# Minibinder designs against a Pentapetalae peptidyl-prolyl cis-trans isomerase

A lone cysteine lay in the binding site of the target, a peptidyl-prolyl cis-trans isomerase from Pentapetalae, along with histidines, hydrophobic residues and several basic side chains. The starting binder had 64 residues and three helices. All structures and outcomes were computed, not measured.

Target sequence: MASSASGTQVRASHILIKHEGSRRKASWKDPEGRVIKNTTRDSAISELKAIREDIVSGKAKFEDVASRISDCSSAKRGGDLGPFGRGQMQKPFEETTFSLKVGEISDIVDTDSGVHIILRTG

Starting binder: ENEREIRRIMAELNRMVAGMSEREFLDFLYDQYDMMSLSPIGMRIFRLLLEEFERRFGPSHRQQ

Modelled complex:
Amino acid sequence: MASSASGTQVRASHILIKHEGSRRKASWKDPEGRVIKNTTRDSAISELKAIREDIVSGKAKFEDVASRISDCSSAKRGGDLGPFGRGQMQKPFEETTFSLKVGEISDIVDTDSGVHIILRTG
Amino acid sequence: ENEREIRRIMAELNRMVAGMSEREFLDFLYDQYDMMSLSPIGMRIFRLLLEEFERRFGPSHRQQ
Repeated sequence: MASSASGTQVRASHILIKHEGSRRKASWKDPEGRVIKNTTRDSAISELKAIREDIVSGKAKFEDVASRISDCSSAKRGGDLGPFGRGQMQKPFEETTFSLKVGEISDIVDTDSGVHIILRTG
Repeated sequence: ENEREIRRIMAELNRMVAGMSEREFLDFLYDQYDMMSLSPIGMRIFRLLLEEFERRFGPSHRQQ
């Protein structure tokens, strides 16, 4: 178990694709938001679905894709967000992560941040 | 009530940020803001991270 104590925490990695509707339209790889502001939600979902398919089929590794593609700075850690408990993250992200088995990759999760796939690691 | 939970989360976050440069920590803060709940726990954790950032990298009036 990666968690230290009572099991009120989970651990996850994610791949985030931001789009024109995201809470903040900038990222470490797009500081001015030029790409993000011109990305529709639907195209972000389509891209992430293709990414998920490649990972699940074994054509790509989650951590490698996260490092190249994710609009979260966790990209520099293979997508790793570290541990978190309830109340910390946006509800759709939290609820999905707590429902996953360790090692499981979620379907597309839509939050104010953008669209994600989540890999529960602890 | 939530102090035990916040303490556990902050111990891990402080460990994660301890080795970060100012730019890395700033990027991390923006990502935490992006991902955070607007709940009291989420807001408290974000404020504690901001306090740590200001302590380490704030203008000279925050240094000793």

Each design was made from, and compared with, the baseline, meaning the best design up to that point. Changed residues belong to the binder, and their contact partners to the target.

1. With M35→W and S37→Q, predicted affinity was far lower. M35 had rested against target H14, M89, F93 and H116, and S37 against Q88 and M89. The design could not be placed reliably, so crowding by the larger side chains was only a possibility.

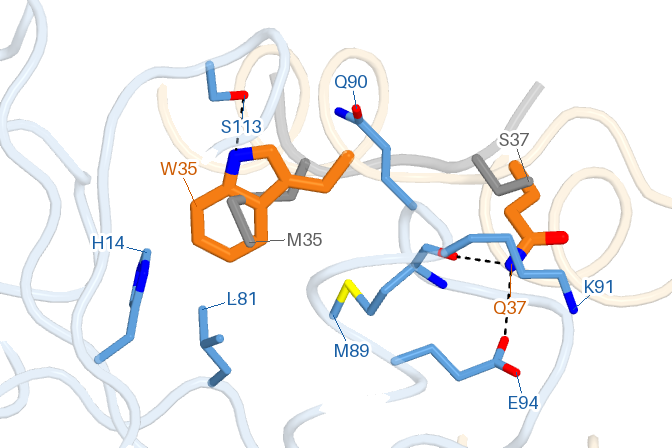
M35→W and S37→Q near target H14, M89 and Q90, with old side chains gray, new ones orange and target residues blue. Dashes in these pictures mark polar contacts in a single prediction; the text goes by what most predictions agree on, which may be fewer bonds.

2. M36→F and S39→R were expected to reduce affinity sharply. The M36 backbone had hydrogen-bonded to target R23, and S39 to the G87 backbone. No dependable model of the complex emerged to show which change mattered.

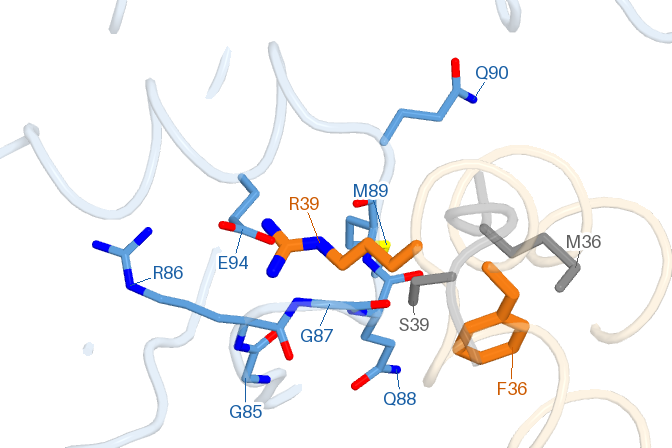
M36→F and S39→R, laid onto the earlier pose, near target G87, Q88 and M89.

3. D27→E and S37→G gave higher predicted affinity and entered the baseline. G37 kept the backbone hydrogen bond to target Q88 while shedding serine's packing, which suggested that this loop fitted better without a side chain. Position 27 stayed peripheral. Binder D34 gained a salt bridge to target R23 and a hydrogen bond to S113, although it and binder D31 lost their bridges to R24.

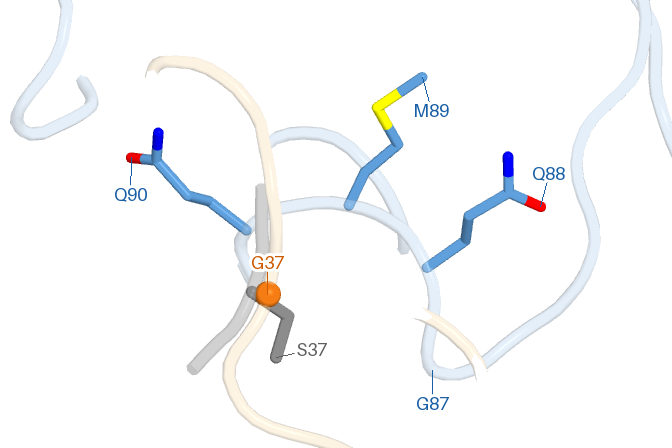
S37→G beside target Q88 and M89.

4. The pair R15→E and D34→E was expected to hurt. Position 15 made no lasting contact in either form. E34 paired with target K18 and R24 instead of R23 and lost the side-chain hydrogen bond to S113, so length appeared to matter as well as charge.

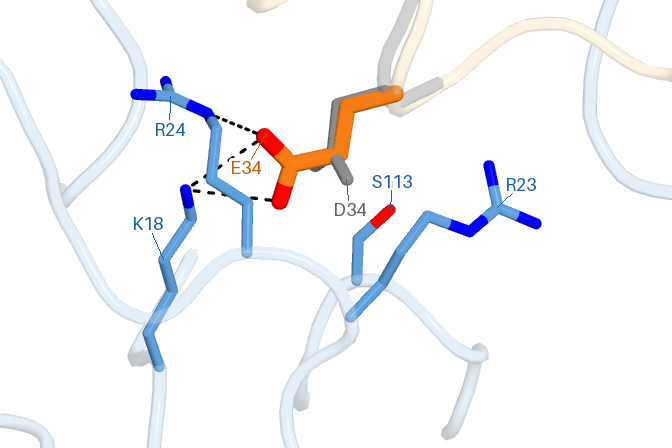
D34→E among target K18, R23, R24 and S113.

5. After D34→L and I41→Q, predicted affinity was much lower. Leucine lay against target R23 and R24 but could neither balance their charge nor hydrogen-bond through its side chain, a likely cause. Position 41 only grazed the target before and after.

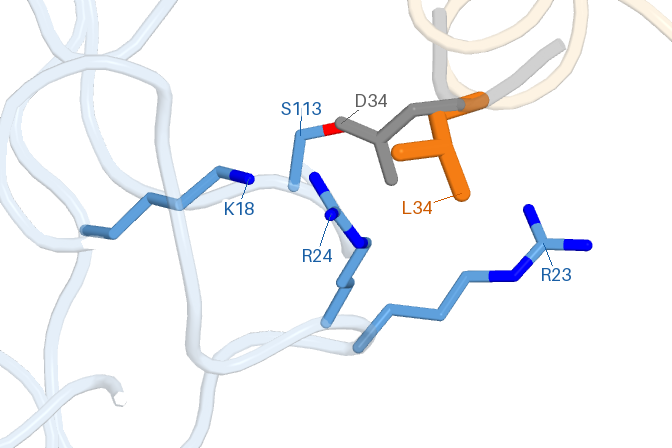
D34→L among target K18, R23, R24 and S113.

6. L13→Y and R15→E were expected to enhance affinity, and both were kept. Leucine had only brushed target L81, whereas tyrosine lay against G82 and P83 and hydrogen-bonded to Q88 and the P83 backbone. A ring tipped with a hydroxyl plausibly suited this partly polar surface. E15 stayed clear of the target, and binder E27 gained a salt bridge to R24.

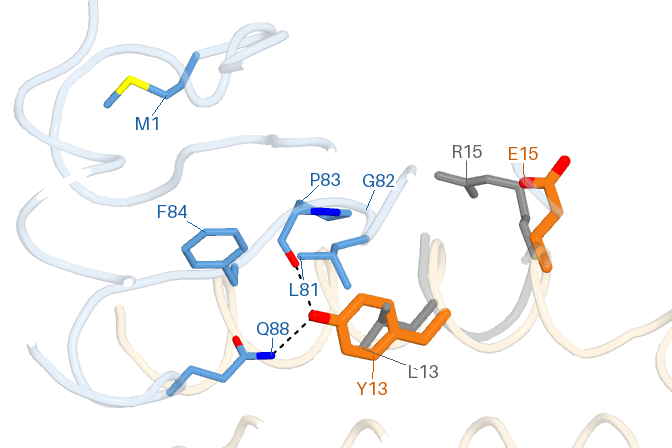
L13→Y and R15→E, with target G82, P83 and Q88.

7. For M20→R with Y30→F, predicted affinity was lower. Position 20 lost a faint contact with target R77, while F30 met R24 as tyrosine had. These contacts explained little, though binder D34 also lost its side-chain hydrogen bond to target S113.

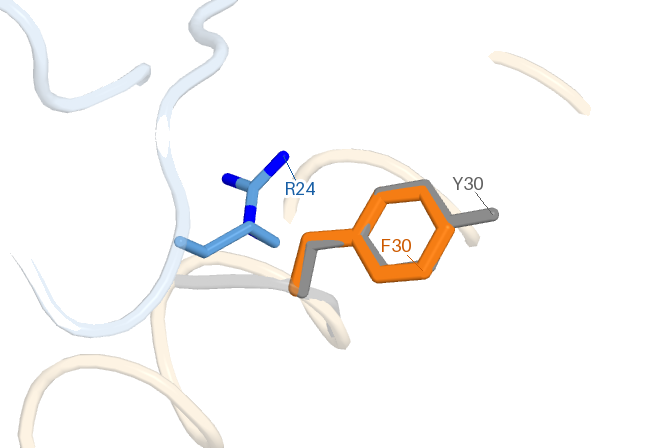
Y30→F beside target R24.

8. E12→T and M35→T were expected to hurt greatly. T35 retained the backbone bond to target Q90 but seemed too short to fill the pocket of H14, M89, F93 and H116, where packing vanished. T12 still touched target P83 but lacked glutamate's salt bridge to R11. Either loss could have contributed.

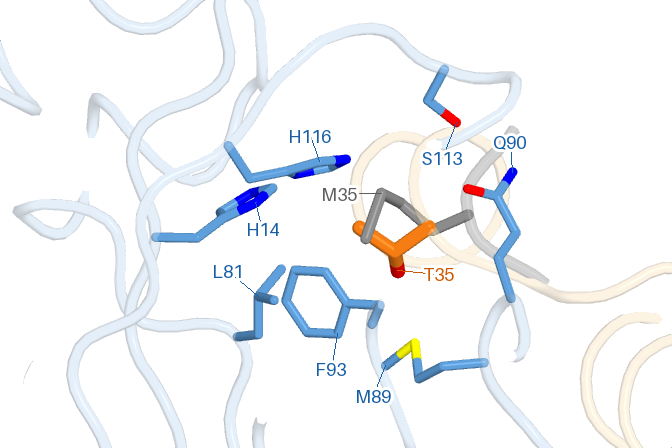
M35→T near target H14, M89, F93 and H116.

9. Combining D31→W and D34→L left predicted affinity far lower. D31 had bonded to target R24 and S73, and D34 to K18 and S113. Instead, W31 leaned on H14 and L81, and L34 on R23, apparently a poor exchange for those polar bonds. Binder M35 also lost its packing against H14 and M89.

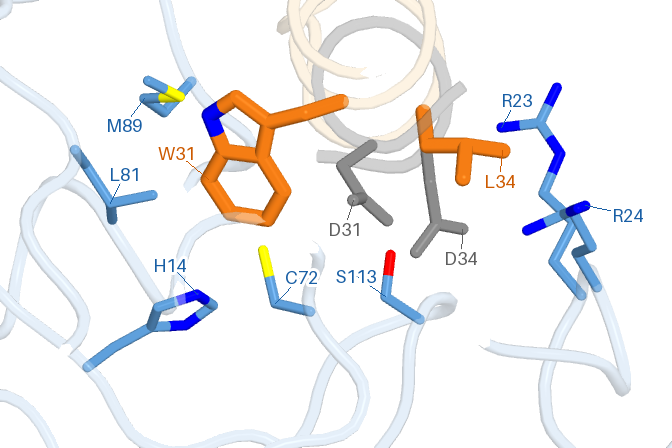
D31→W and D34→L near target H14, R23 and L81.

10. E27→F and D31→K were expected to reduce affinity markedly. Both acids had formed salt bridges with target R24. F27 settled against S73 and K76, while K31 touched C72 and L81 without aspartate's hydrogen bonds to S73. Trading negative for positive charge probably suited this basic region badly.

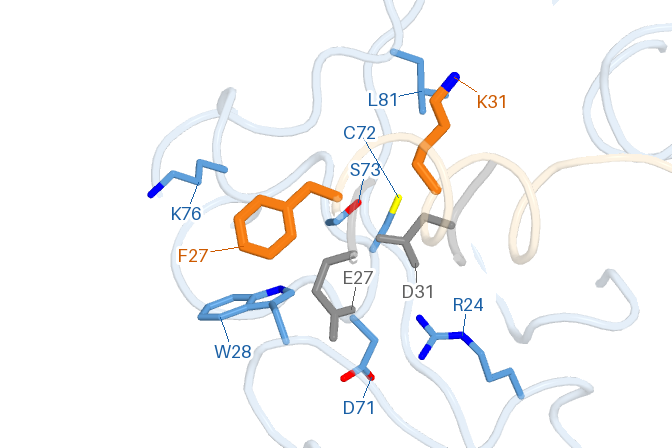
E27→F and D31→K near target R24, C72, S73 and K76.

11. The reversions Y13→L and E27→D gave lower predicted affinity. Leucine barely reached target P83 and could not replace tyrosine's hydrogen bonds. The shorter D27 lost the salt bridge to R24, so reach may have mattered at both positions.

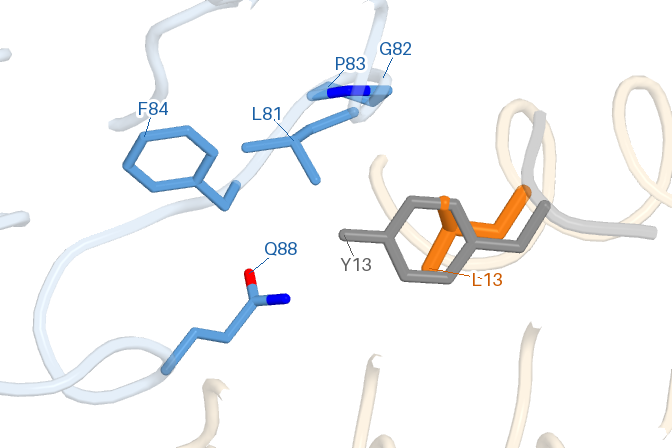
Y13→L near target G82, P83 and Q88.

12. Together, F28→Q, D34→H and M35→L were expected to hurt severely. Q28 exchanged packing against target R77 for hydrogen bonds to S73 and R77, and H34 lost the salt bridge to K18. L35 touched H14 and L81 but not M89, F93 or H116, suggesting that hydrophobicity alone was insufficient in that pocket.

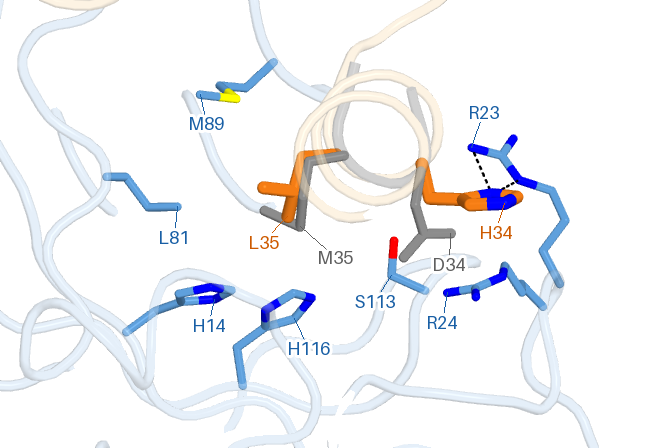
D34→H and M35→L near target H14, R23, R24 and L81.

13. With Q32→E and G37→S, predicted affinity was much lower. E32 lost a marginal contact with target Q88, while S37 kept its backbone bond and added packing against M89. These local differences hardly explained so large a drop, though helix 1 also lost contacts with target Q9 and R11.

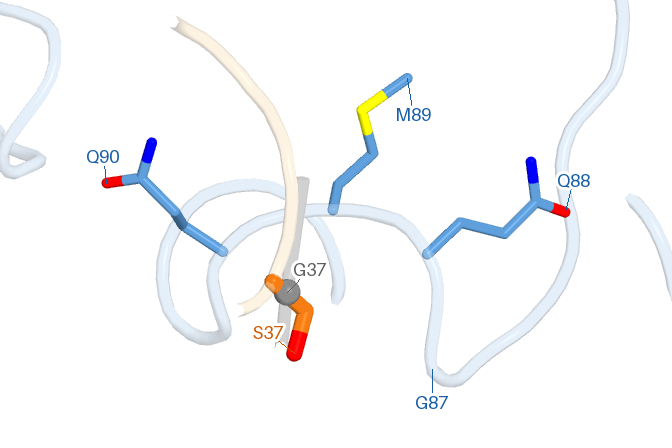
G37→S beside target Q88 and M89.

14. Y30→I, Q32→Y and L38→R were expected to help, and all joined the baseline. Y32 hydrogen-bonded to target Q88, which glutamine had scarcely reached, and I30 preserved the packing against R24. R38 brought a positive charge near target R23, normally unfavorable. The new hydrogen bond was a plausible benefit, but no change was isolated. Binder E27 also switched its salt bridge from R24 to K76.

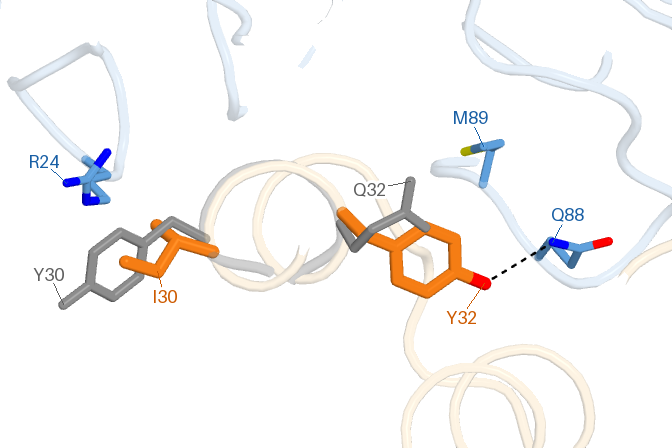
Y30→I and Q32→Y with target R24, Q88 and M89.

15. Y13→L, E27→Q and I41→L were expected to reduce affinity. Position 13 again lost its hydrogen bonds to target P83 and Q88, and neutral Q27 gave up the bridge to K76. New packing, including L41 against Q88, apparently did not compensate.

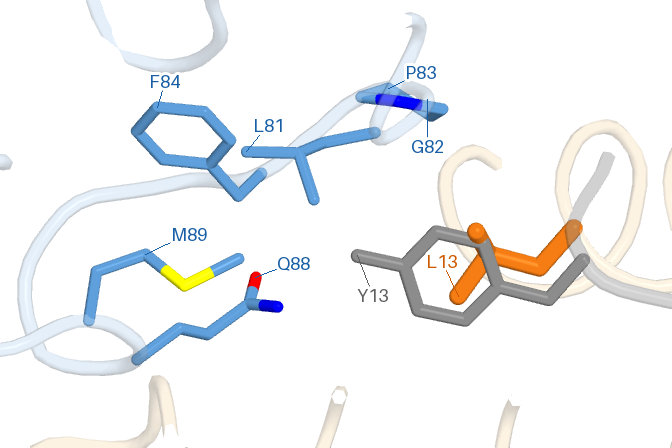
Y13→L near target L81, P83 and Q88.

16. R38→M and S39→A left predicted affinity essentially unchanged, and the baseline stood. M38 removed the like charge near target R23, while A39 still touched G87 but lost the hydrogen bond to it. The effects may have cancelled, or both may have been small.

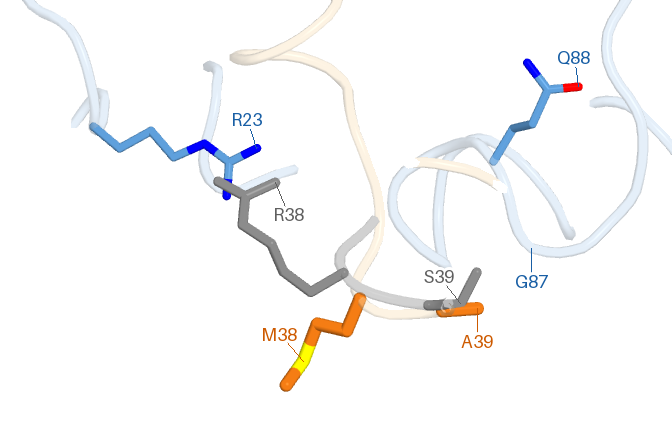
R38→M and S39→A near target R23, G87 and Q88.

17. For E27→S with M35→Y, predicted affinity was lower. S27 lost the salt bridge to target K76. Y35 kept the backbone bonds to Q90 and lay against C72, L81 and M89 but no longer H14, F93 or H116, perhaps because a rigid ring could not follow methionine's path.

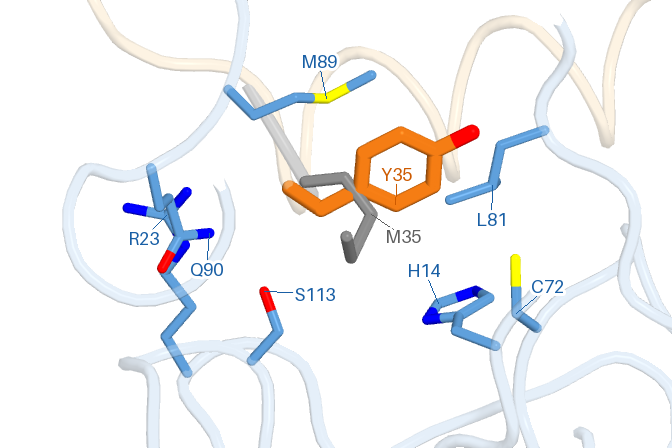
M35→Y near target H14, C72, L81 and M89.

18. R8→H, Y13→H and R38→W were expected to reduce affinity greatly. H13 still met target P83 but lacked tyrosine's hydrogen bonds and its contact with G82, the likeliest cost. H8, like arginine before it, only skimmed target Q9, and W38 hardly touched R23.

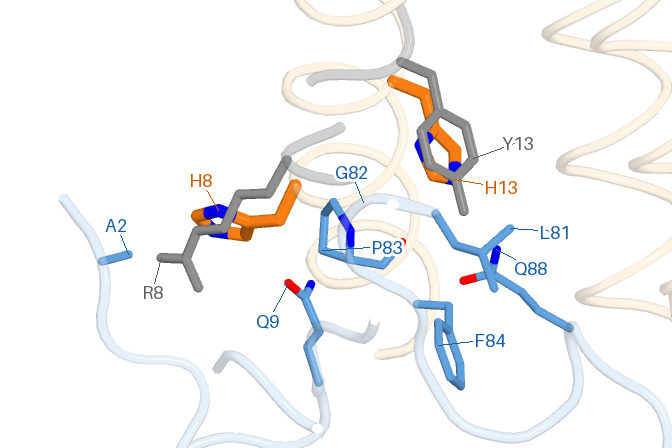
R8→H and Y13→H near target Q9, P83 and Q88.

The best overall was design 14, with predicted affinity far higher than the start and a confidently modelled interface. It carried L13→Y, R15→E, D27→E, Y30→I, Q32→Y, S37→G and L38→R.

Final binder: ENEREIRRIMAEYNEMVAGMSEREFLEFLIDYYDMMGRSPIGMRIFRLLLEEFERRFGPSHRQQ

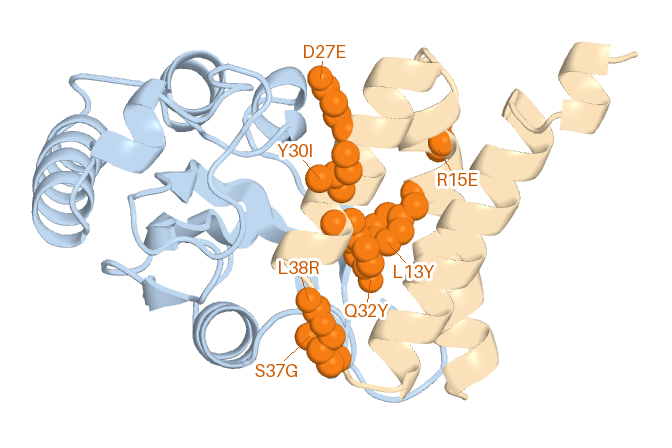
The final complex, with the target pale blue, the binder pale orange and side chains that differ from the start as orange spheres.

Because changes always came in groups, the preferences at single positions were inferences. The predictions favored an interface centered on binder helix 2. There, flexible M35 filled the pocket of target H14, M89, F93 and H116, D31 hydrogen-bonded to target S73, and D34 engaged target K18, R23 and S113. Around this core they favored tyrosine at binder positions 13 and 32 to reach target Q88, glutamate at 27 to reach a basic residue, and glycine at 37 against the target backbone. Positions 30, 38 and 39 tolerated some substitutions. The predictions argued against branched or aromatic residues at 35, replacing either aspartate (even with glutamate at 34), smaller residues at 13, and adding a side chain at 37.